A helical minibinder for a DUF4240 protein

The target in this study was a DUF4240 domain-containing protein from the bacterial family Pasteurellaceae.

Target sequence: MWSIYKEDHSDLNFAIGCLYCDAINMDEFKSWIEMVVLNLKSEDIPMYIYDLLDFDGELYHISKLIGFDIINDLSESEEYSIYGIAYLRNNPIYECPIGKDKAIMVLDSNREVLERFKRFFPFVDIKFPR

Starting minibinder, 75 residues: PSAEERFLLGTKAGIPAFFDRHRASLEAALAEVRRTGASEERARELESELVRLPRAKEKVRALFERKLREAAARS

The two are predicted to dock like this:
């Protein structure tokens, strides 16, 4: 079960956070959307999920397509951890408030974020630091 | 056909029933909202979802068709 609903959307927020922090790209985000469709009963799928399946617009338009305000429940250290994942993947990062070594260090102290990332994106290869 | 292709074909065959169940769920929720006199906004949301459902069905069909083409190219 995924928390992807107007009143309970912490999982949607996590996936979007990974996208905004460059830990995943748009295709990987859409692959997670495909997993949501494949793994839920029809009555459990919000309509915006279907709109995301073929979304090809700019990142900032996602909130409009979802149709409700997303409450960010990620702490600063969790966001830094997500940047750590982006660095481990050697992804280009548009804006990051901290450097690579610090982001990876914060990720190491928040290993539950990495485990959550792997659960959302099992199709992504990720290499741990030594 | 590969195991992936067999899964995708079986799931694709189930898309009509999947969306029939979804429509029935929305219709039941709408009937309940109307019966209890609950939120008019909720009723309008459910009506909008019912209108959008046929296009959602076609998007899911297109997804499975693409997945099948990709799986066939790998085999």
């Amino acid at each position: 079960m995924w928390s992807i609903y107007k009143e309970d959307h912490s999982d949607l927020n996590f996936a979007i956070g990974c996208l905004y922090c460059d830990a995943i790209n748009m295709d990987e985000f859409k692959s997670w959307i495909e997993m949501v469709v494949l793994n839920l009963k029809s009555e459990d799928i919000p309509m915006y999920i279907y709109d995301l399946l073929d979304f090809d617009g700019e990142l900032y338009h996602i909130s409009k397509l979802i149709g409700f305000d997303i409450i960010n429940d990620l702490s600063e250290s969790e966001e830094y951890s997500i940047y750590g994942i982006a660095y481990l993947r050697n992804n280009p990062i548009y804006e990051c408030p901290i450097g690579k070594d610090k982001a990876i260090m914060v990720l190491d102290s928040n290993r539950e974020v990495l485990e959550r990332f792997k659960r959302f994106f099992p199709f992504v290869d990720i290499k741990f630091p030594r | 056909p590969s195991a992936e292709e067999r899964f995708l074909l079986g799931t694709k065959a189930g898309i009509p029933a999947f969306f029939d169940r979804h429509r029935a769920s929305l219709e039941a929720a709408l009937a309940e909202v109307r019966r209890t006199g609950a939120s008019e906004e909720r009723a309008r949301e459910l009506e909008s979802e019912l209108v959008r459902l046929p296009r959602a069905k076609e998007k899911v069909r297109a997804l499975f068709e693409r997945k099948l083409r990709e799986a066939a190219a790998r085999s």

The site was a mostly helical stretch of the target from Glu34 to Asp54. It offered nonpolar surface at Val37, Leu38, Met47 and Tyr50, a polar segment at Lys41, Ser42 and Glu43, and further negative charge at Glu34, Asp51 and Asp54. The binder faced it with two helices. Every structure and change in binding described here came from a computer prediction, with nothing measured at the bench. Each mutant was made from the best design so far, which I will call the baseline, and compared with it.

The first mutant had valine in place of Arg52 and asparagine in place of Lys67, both on the binder's second helix. Arg52 had rested against the target's Met47 and formed a salt bridge with Asp51, while Lys67 had paired with the target's Glu34. The result was a large predicted loss, and the model could no longer place the binder reliably. Removing positive charges opposite an acidic surface was a plausible cause, although neither mutation was tested alone.

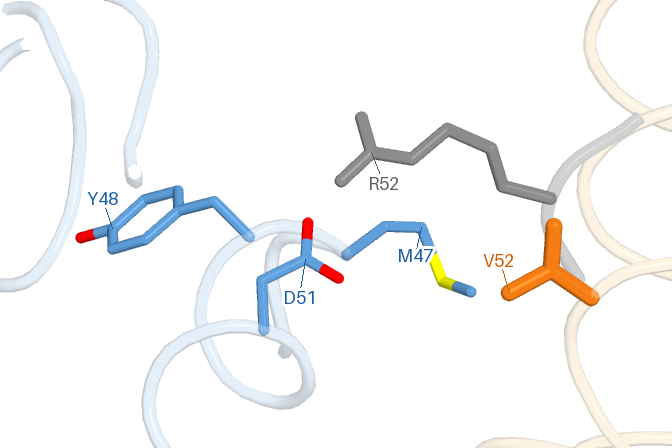
Valine in place of binder Arg52 near target Met47, Tyr48 and Asp51, with the old side chain gray, the new one orange and target residues blue. Throughout, dashed lines are the polar contacts of just the one model drawn; the text counts only contacts that most of the models share.

Next came tyrosine in place of Phe64, a second-helix residue that lay against the target's Leu38. This was predicted to be neutral, so the baseline stayed. Tyrosine touched the same leucine, and its added hydroxyl apparently made little difference.

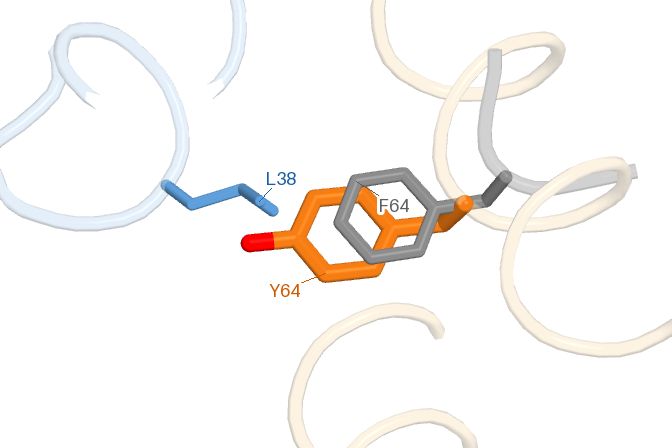
Tyrosine in place of binder Phe64, beside target Leu38.

On the same helix, glutamate was put in place of Lys59, which had formed salt bridges with the target's Asp51 and Asp54. Predicted affinity fell sharply, and no dependable binding arrangement emerged. The likely reason was charge reversal: a side chain attracted to those aspartates had become one they would repel.

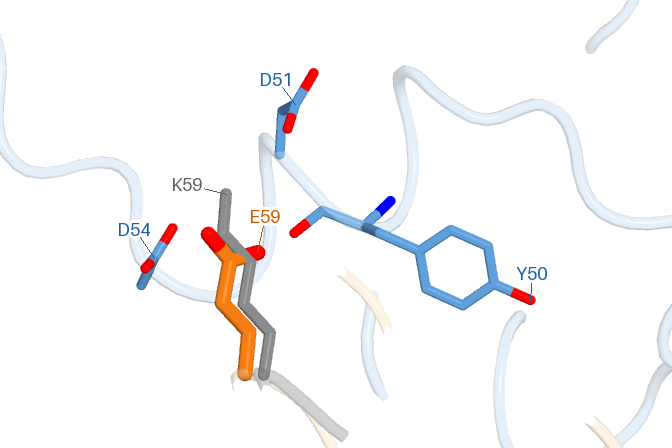
Glutamate in place of binder Lys59, overlaid on the baseline's pose, with target Tyr50, Asp51 and Asp54.

Over on the first helix, threonine went in place of Phe19, whose ring had touched the target's Tyr50. By the model, this mutant was about as likely to bind as the baseline, and it was not kept. Threonine found no lasting partner, and the binder's Phe18 stopped packing against the target's Ser42. However, the binder's His22 and Lys57 gained hydrogen bonds to Ser42, and His22 reached the target's Glu43, which may have compensated.

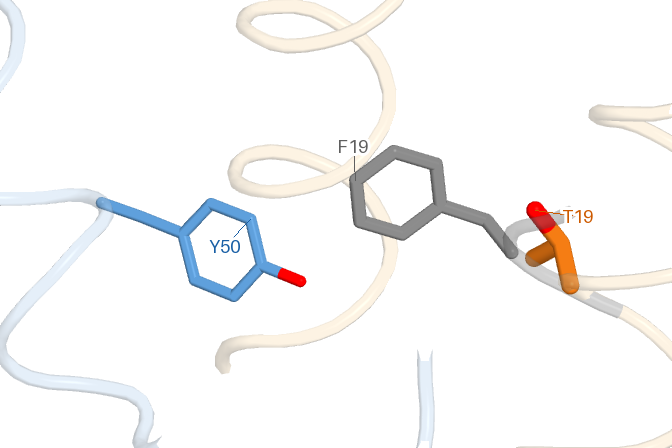
Threonine in place of binder Phe19, with target Tyr50.

Isoleucine was then tried in place of Arg66, a second-helix partner of the target's Glu34. Predicted affinity held roughly level, and arginine stayed. Isoleucine made no persistent contact, so the salt bridge seemed dispensable, perhaps because the binder's Lys67 also paired with that glutamate.

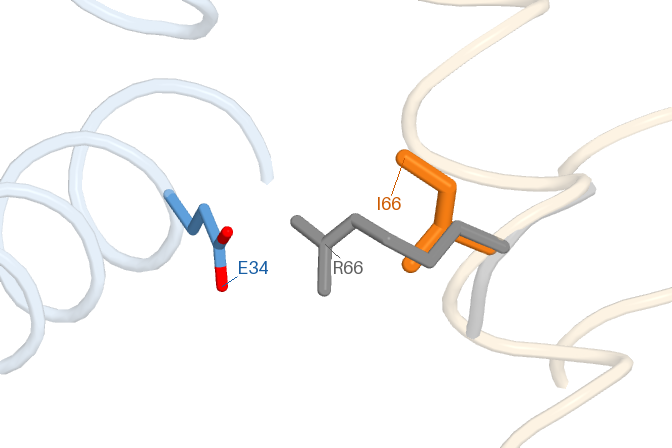
Isoleucine in place of binder Arg66, with target Glu34.

Another mutant combined leucine in place of Ala56 with proline in place of Leu63. These second-helix residues had touched the target's Tyr50 and Glu34, respectively. The pair was predicted to be strongly deleterious, and the binder's position became uncertain. Proline tends to disrupt helices, and leucine may have crowded the space beside Tyr50, but the two effects could not be separated.

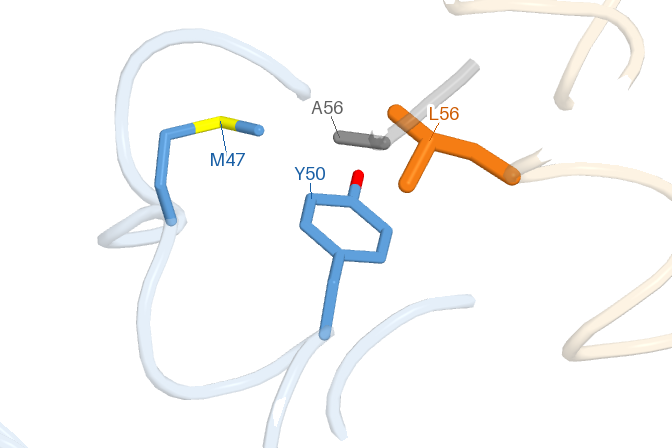
Leucine in place of binder Ala56, with target Met47 and Tyr50.

Valine was put in place of Thr11, a first-helix residue with no regular contact with the target. This was predicted to be beneficial, and the mutant became the baseline. Val11 rested against the target's Leu38. Valine has nearly the shape of threonine, with a methyl group where the hydroxyl was, so it probably suited that nonpolar neighbor better.

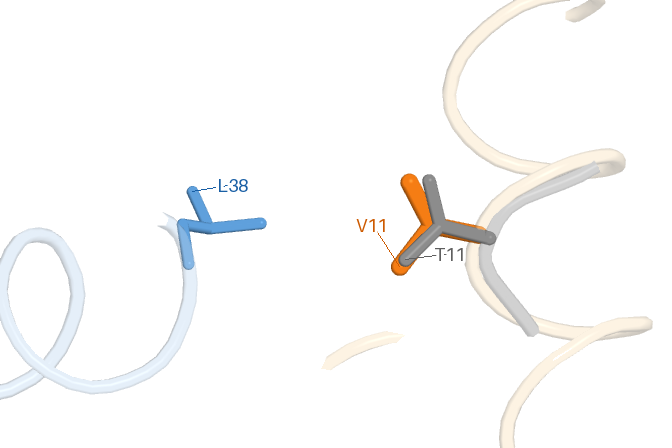
Valine in place of binder Thr11, with target Leu38.

Farther along that helix came methionine in place of Phe18. The phenylalanine had lain against the target's Lys41 and Ser42, with a backbone hydrogen bond to Ser42. Predicted affinity rose substantially, and Met18 joined Val11 in the baseline. Methionine touched the same residues without the hydrogen bond, and the surrounding interface shifted. The binder's Phe19 moved from the target's Tyr50 to Ser42, while its Lys59 settled against Tyr50 and hydrogen-bonded to that residue's backbone. The binder's His22 lost its bond to the Ser42 backbone, and its Leu53 left the target's Met47. A flexible side chain may have let the helices seat better than the rigid ring had.

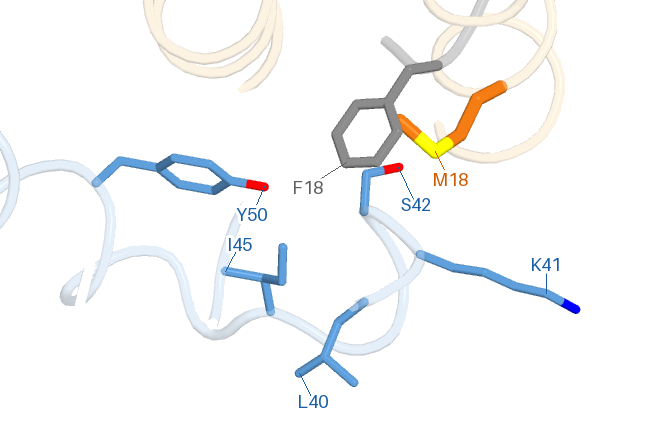
Methionine in place of binder Phe18, with target Leu40, Lys41, Ser42, Ile45 and Tyr50.

The next mutation was glutamine in place of Glu49, which sat on the second helix against the target's Met47. It was predicted to be neutral and was not carried forward. Glutamine preserved the contact, suggesting that the charge mattered little there.

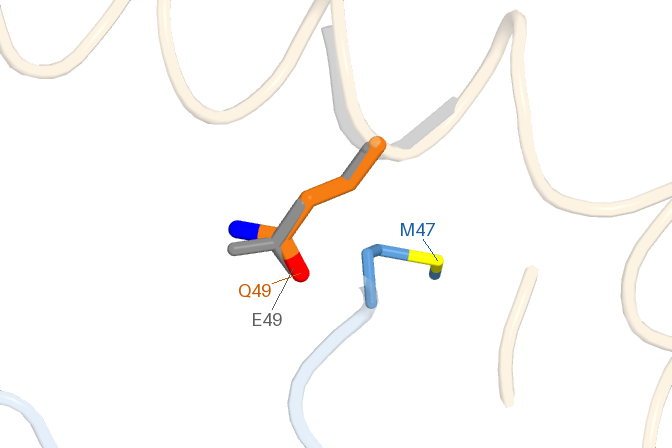
Glutamine in place of binder Glu49, beside target Met47.

Then came phenylalanine in place of His22, on the first helix. The histidine had touched the target's Ser42 and Glu43 and hydrogen-bonded to Ser42. This mutant was expected to be a much weaker binder. The new ring kept those neighbors and reached the target's Met47, but could not make the hydrogen bond. Packing changed elsewhere too, with the binder's Phe19 returning to the target's Tyr50 as Lys59 stopped resting on it. This polar segment of the target seemed to favor a hydrogen-bonding partner over extra nonpolar surface.

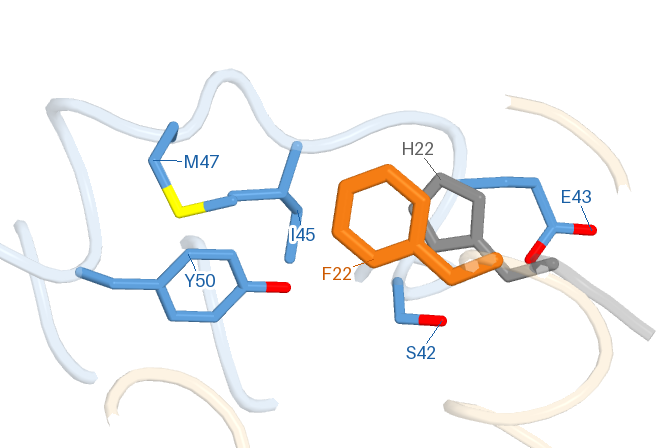
Phenylalanine in place of binder His22, with target Ser42, Glu43, Ile45, Met47 and Tyr50.

Arginine was tried in place of Lys12, a first-helix residue without a consistent target partner. There was no clear predicted gain or loss, and lysine remained. Arginine did not engage the target either, so the swap probably left the interface undisturbed.

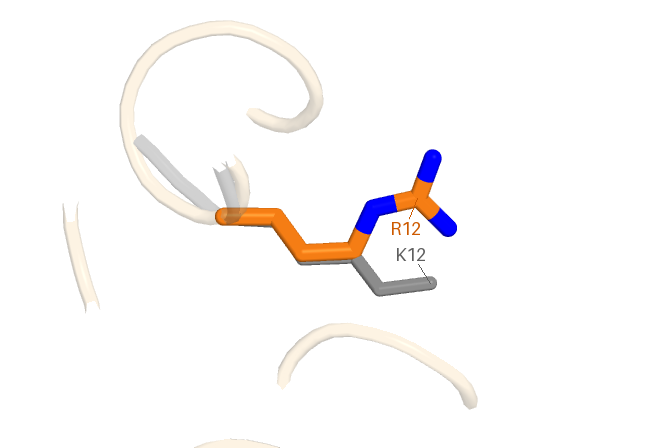
Arginine in place of binder Lys12, with no target residue near enough to show.

Also on the first helix, isoleucine in place of Phe19 was paired with threonine in place of Ser25. In this baseline, Phe19 leaned on the target's Ser42, and Ser25 only grazed Glu43. Predicted affinity fell steeply. Neither new residue held a contact, and the binder's Lys67 left the target's Leu38 while its Lys59 packed against Asp54. Both new side chains branch at the beta carbon, which may have strained the helix. Yet threonine alone at position 19 had been tolerated in the starting design, and the contacts did not explain so large a drop.

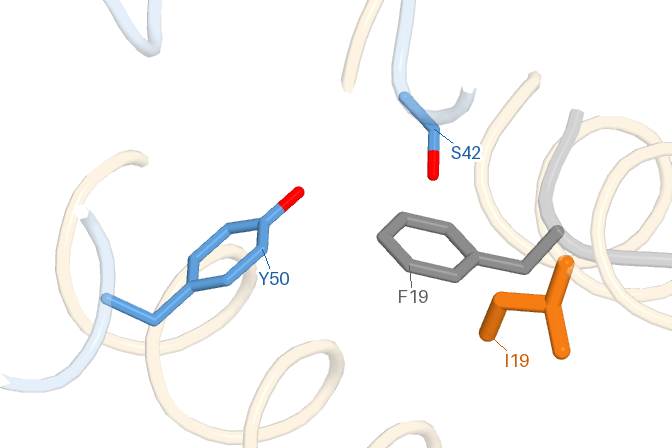
Isoleucine in place of binder Phe19, with target Ser42 and Tyr50.

The following mutant had lysine in place of Ser25, the residue at the fringe of the target's Glu43. It was predicted to be neutral, leaving the baseline unchanged. Lysine lay along Glu43 and formed a salt bridge with it. At the edge of an interface, such a pairing may only repay the cost of displacing water and restraining a long side chain.

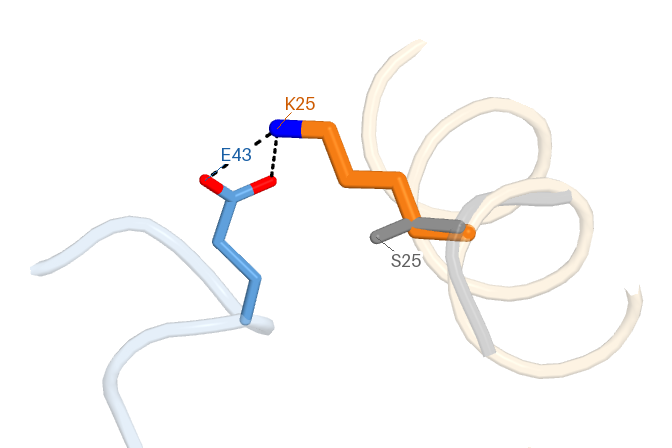
Lysine in place of binder Ser25, with target Glu43.

Back on the second helix, serine went in place of Leu63, which by then touched the target's Glu34, Val37 and Leu38. Predicted affinity was about the same, and leucine was retained. Serine hydrogen-bonded to Glu34 and touched the target's Leu53, while the first helix rearranged its contacts, including the loss of His22's hydrogen bond to the target's Ser42 and the gain of a backbone bond from Met18. The new interactions may have offset the lost ones.

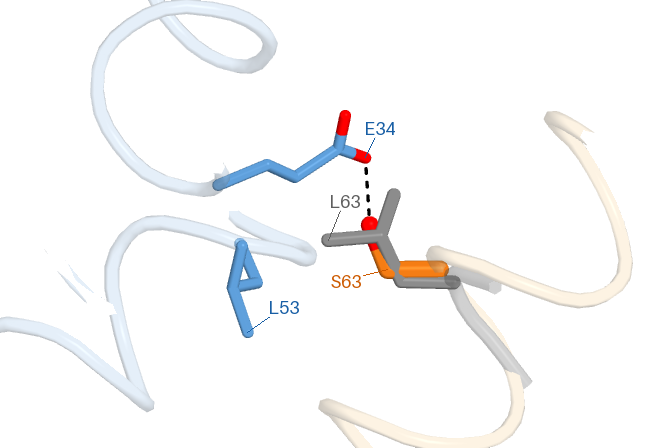
Serine in place of binder Leu63, with the old binder overlaid on the new pose, near target Glu34 and Leu53.

One mutant changed both helices, with aspartate in place of Met18 and valine in place of Phe64. Met18 had rested on the target's Lys41 and Ser42, and Phe64 on its Leu38. The combination gave a predicted gain, and both mutations entered the baseline. Asp18 kept methionine's neighbors and added hydrogen bonds to the side chain and backbone of Ser42. Val64 only brushed Leu38, but the binder's Phe7 and Leu8 now packed against it. Better polar pairing, a closer approach by the first helix, or both could have been responsible, since neither mutation was tried alone.

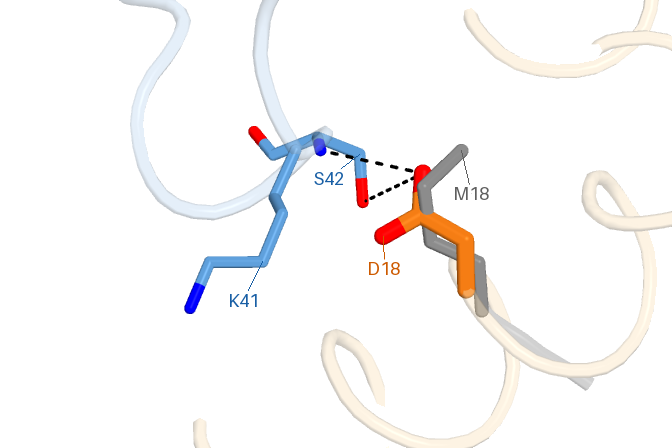
Aspartate in place of binder Met18, with target Lys41 and Ser42.

Tryptophan was then put in place of Asp18, with its close contacts to the target's Lys41 and Ser42. By the model, this mutant was less likely to bind. Tryptophan made only a backbone hydrogen bond to Ser42, and the binder's His22 lost its bond to the backbone of the target's Glu43. The bulky ring probably fitted this polar segment poorly.

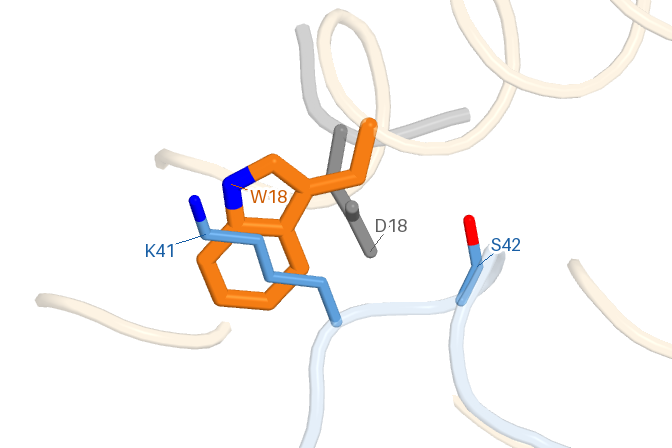
Tryptophan in place of binder Asp18, with target Lys41 and Ser42.

Leucine in place of His22 was combined with histidine in place of Leu63. His22 had hydrogen-bonded to the target's Ser42 and the Glu43 backbone, while Leu63 had covered Glu34, Val37 and Leu38. The pair was predicted to be deleterious. Leu22 touched the same neighbors without hydrogen bonds, and His63 bonded to Glu34 and reached the target's Leu53. Among other shifts, the binder's Leu8 left Leu38 and its Arg66 lost the salt bridge to Glu34. The loss of polar contacts at position 22 would fit the earlier phenylalanine result, although His63 may have contributed.

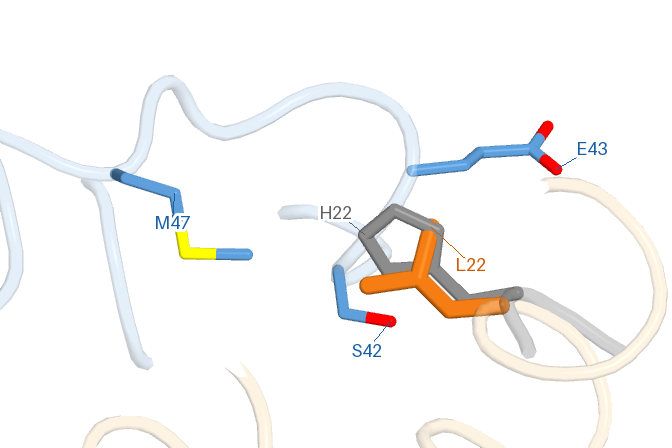
Leucine in place of binder His22, with target Ser42, Glu43 and Met47.

The best design overall carried valine in place of Thr11, aspartate in place of Phe18 and valine in place of Phe64. It was expected to be a much stronger binder than the start, and its interface was modelled with confidence.

Final sequence: PSAEERFLLGVKAGIPADFDRHRASLEAALAEVRRTGASEERARELESELVRLPRAKEKVRALVERKLREAAARS

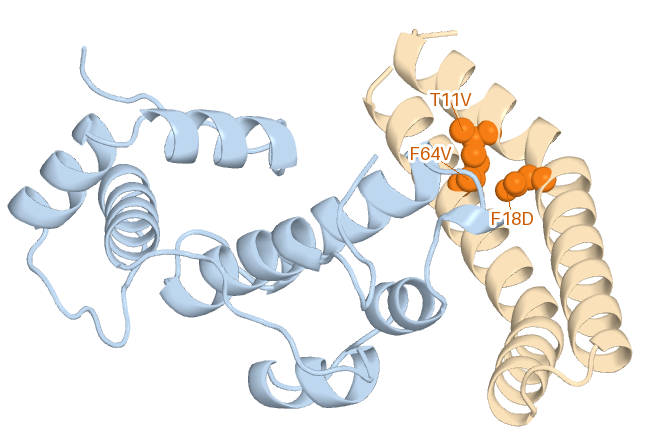
The final complex, with the target pale blue, the binder pale orange and the changed side chains Val11, Asp18 and Val64 as orange spheres.

So what did the predictions favor against this target? Opposite the target's Lys41, Ser42 and Glu43, they favored hydrogen-bonding side chains, with histidine at binder position 22 and aspartate at 18, the latter tested only alongside Val64. Flexible methionine also did much better than phenylalanine at 18. Opposite the target's Asp51 and Asp54, they favored positive charge, most clearly the binder's Lys59. Arg52 and Lys67 supplied further salt bridges, to the target's Asp51 and Glu34, and replacing them together was costly.

Around the target's Val37, Leu38 and Tyr50, the best design used nonpolar side chains at binder positions 7, 8, 56, 60 and 63. Valine was favored over threonine at 11, although its contact with Leu38 did not persist in the final model. Binder positions 12, 19, 25, 49, 63, 64 and 66 each tolerated a single substitution without a predicted gain. The predictions argued against negative charge at 59, nonpolar residues at 22 and large aromatic rings at 18. With less certainty, because the mutations came in pairs, they also argued against extra bulk at 56 with proline at 63, and against beta-branched residues at both 19 and 25.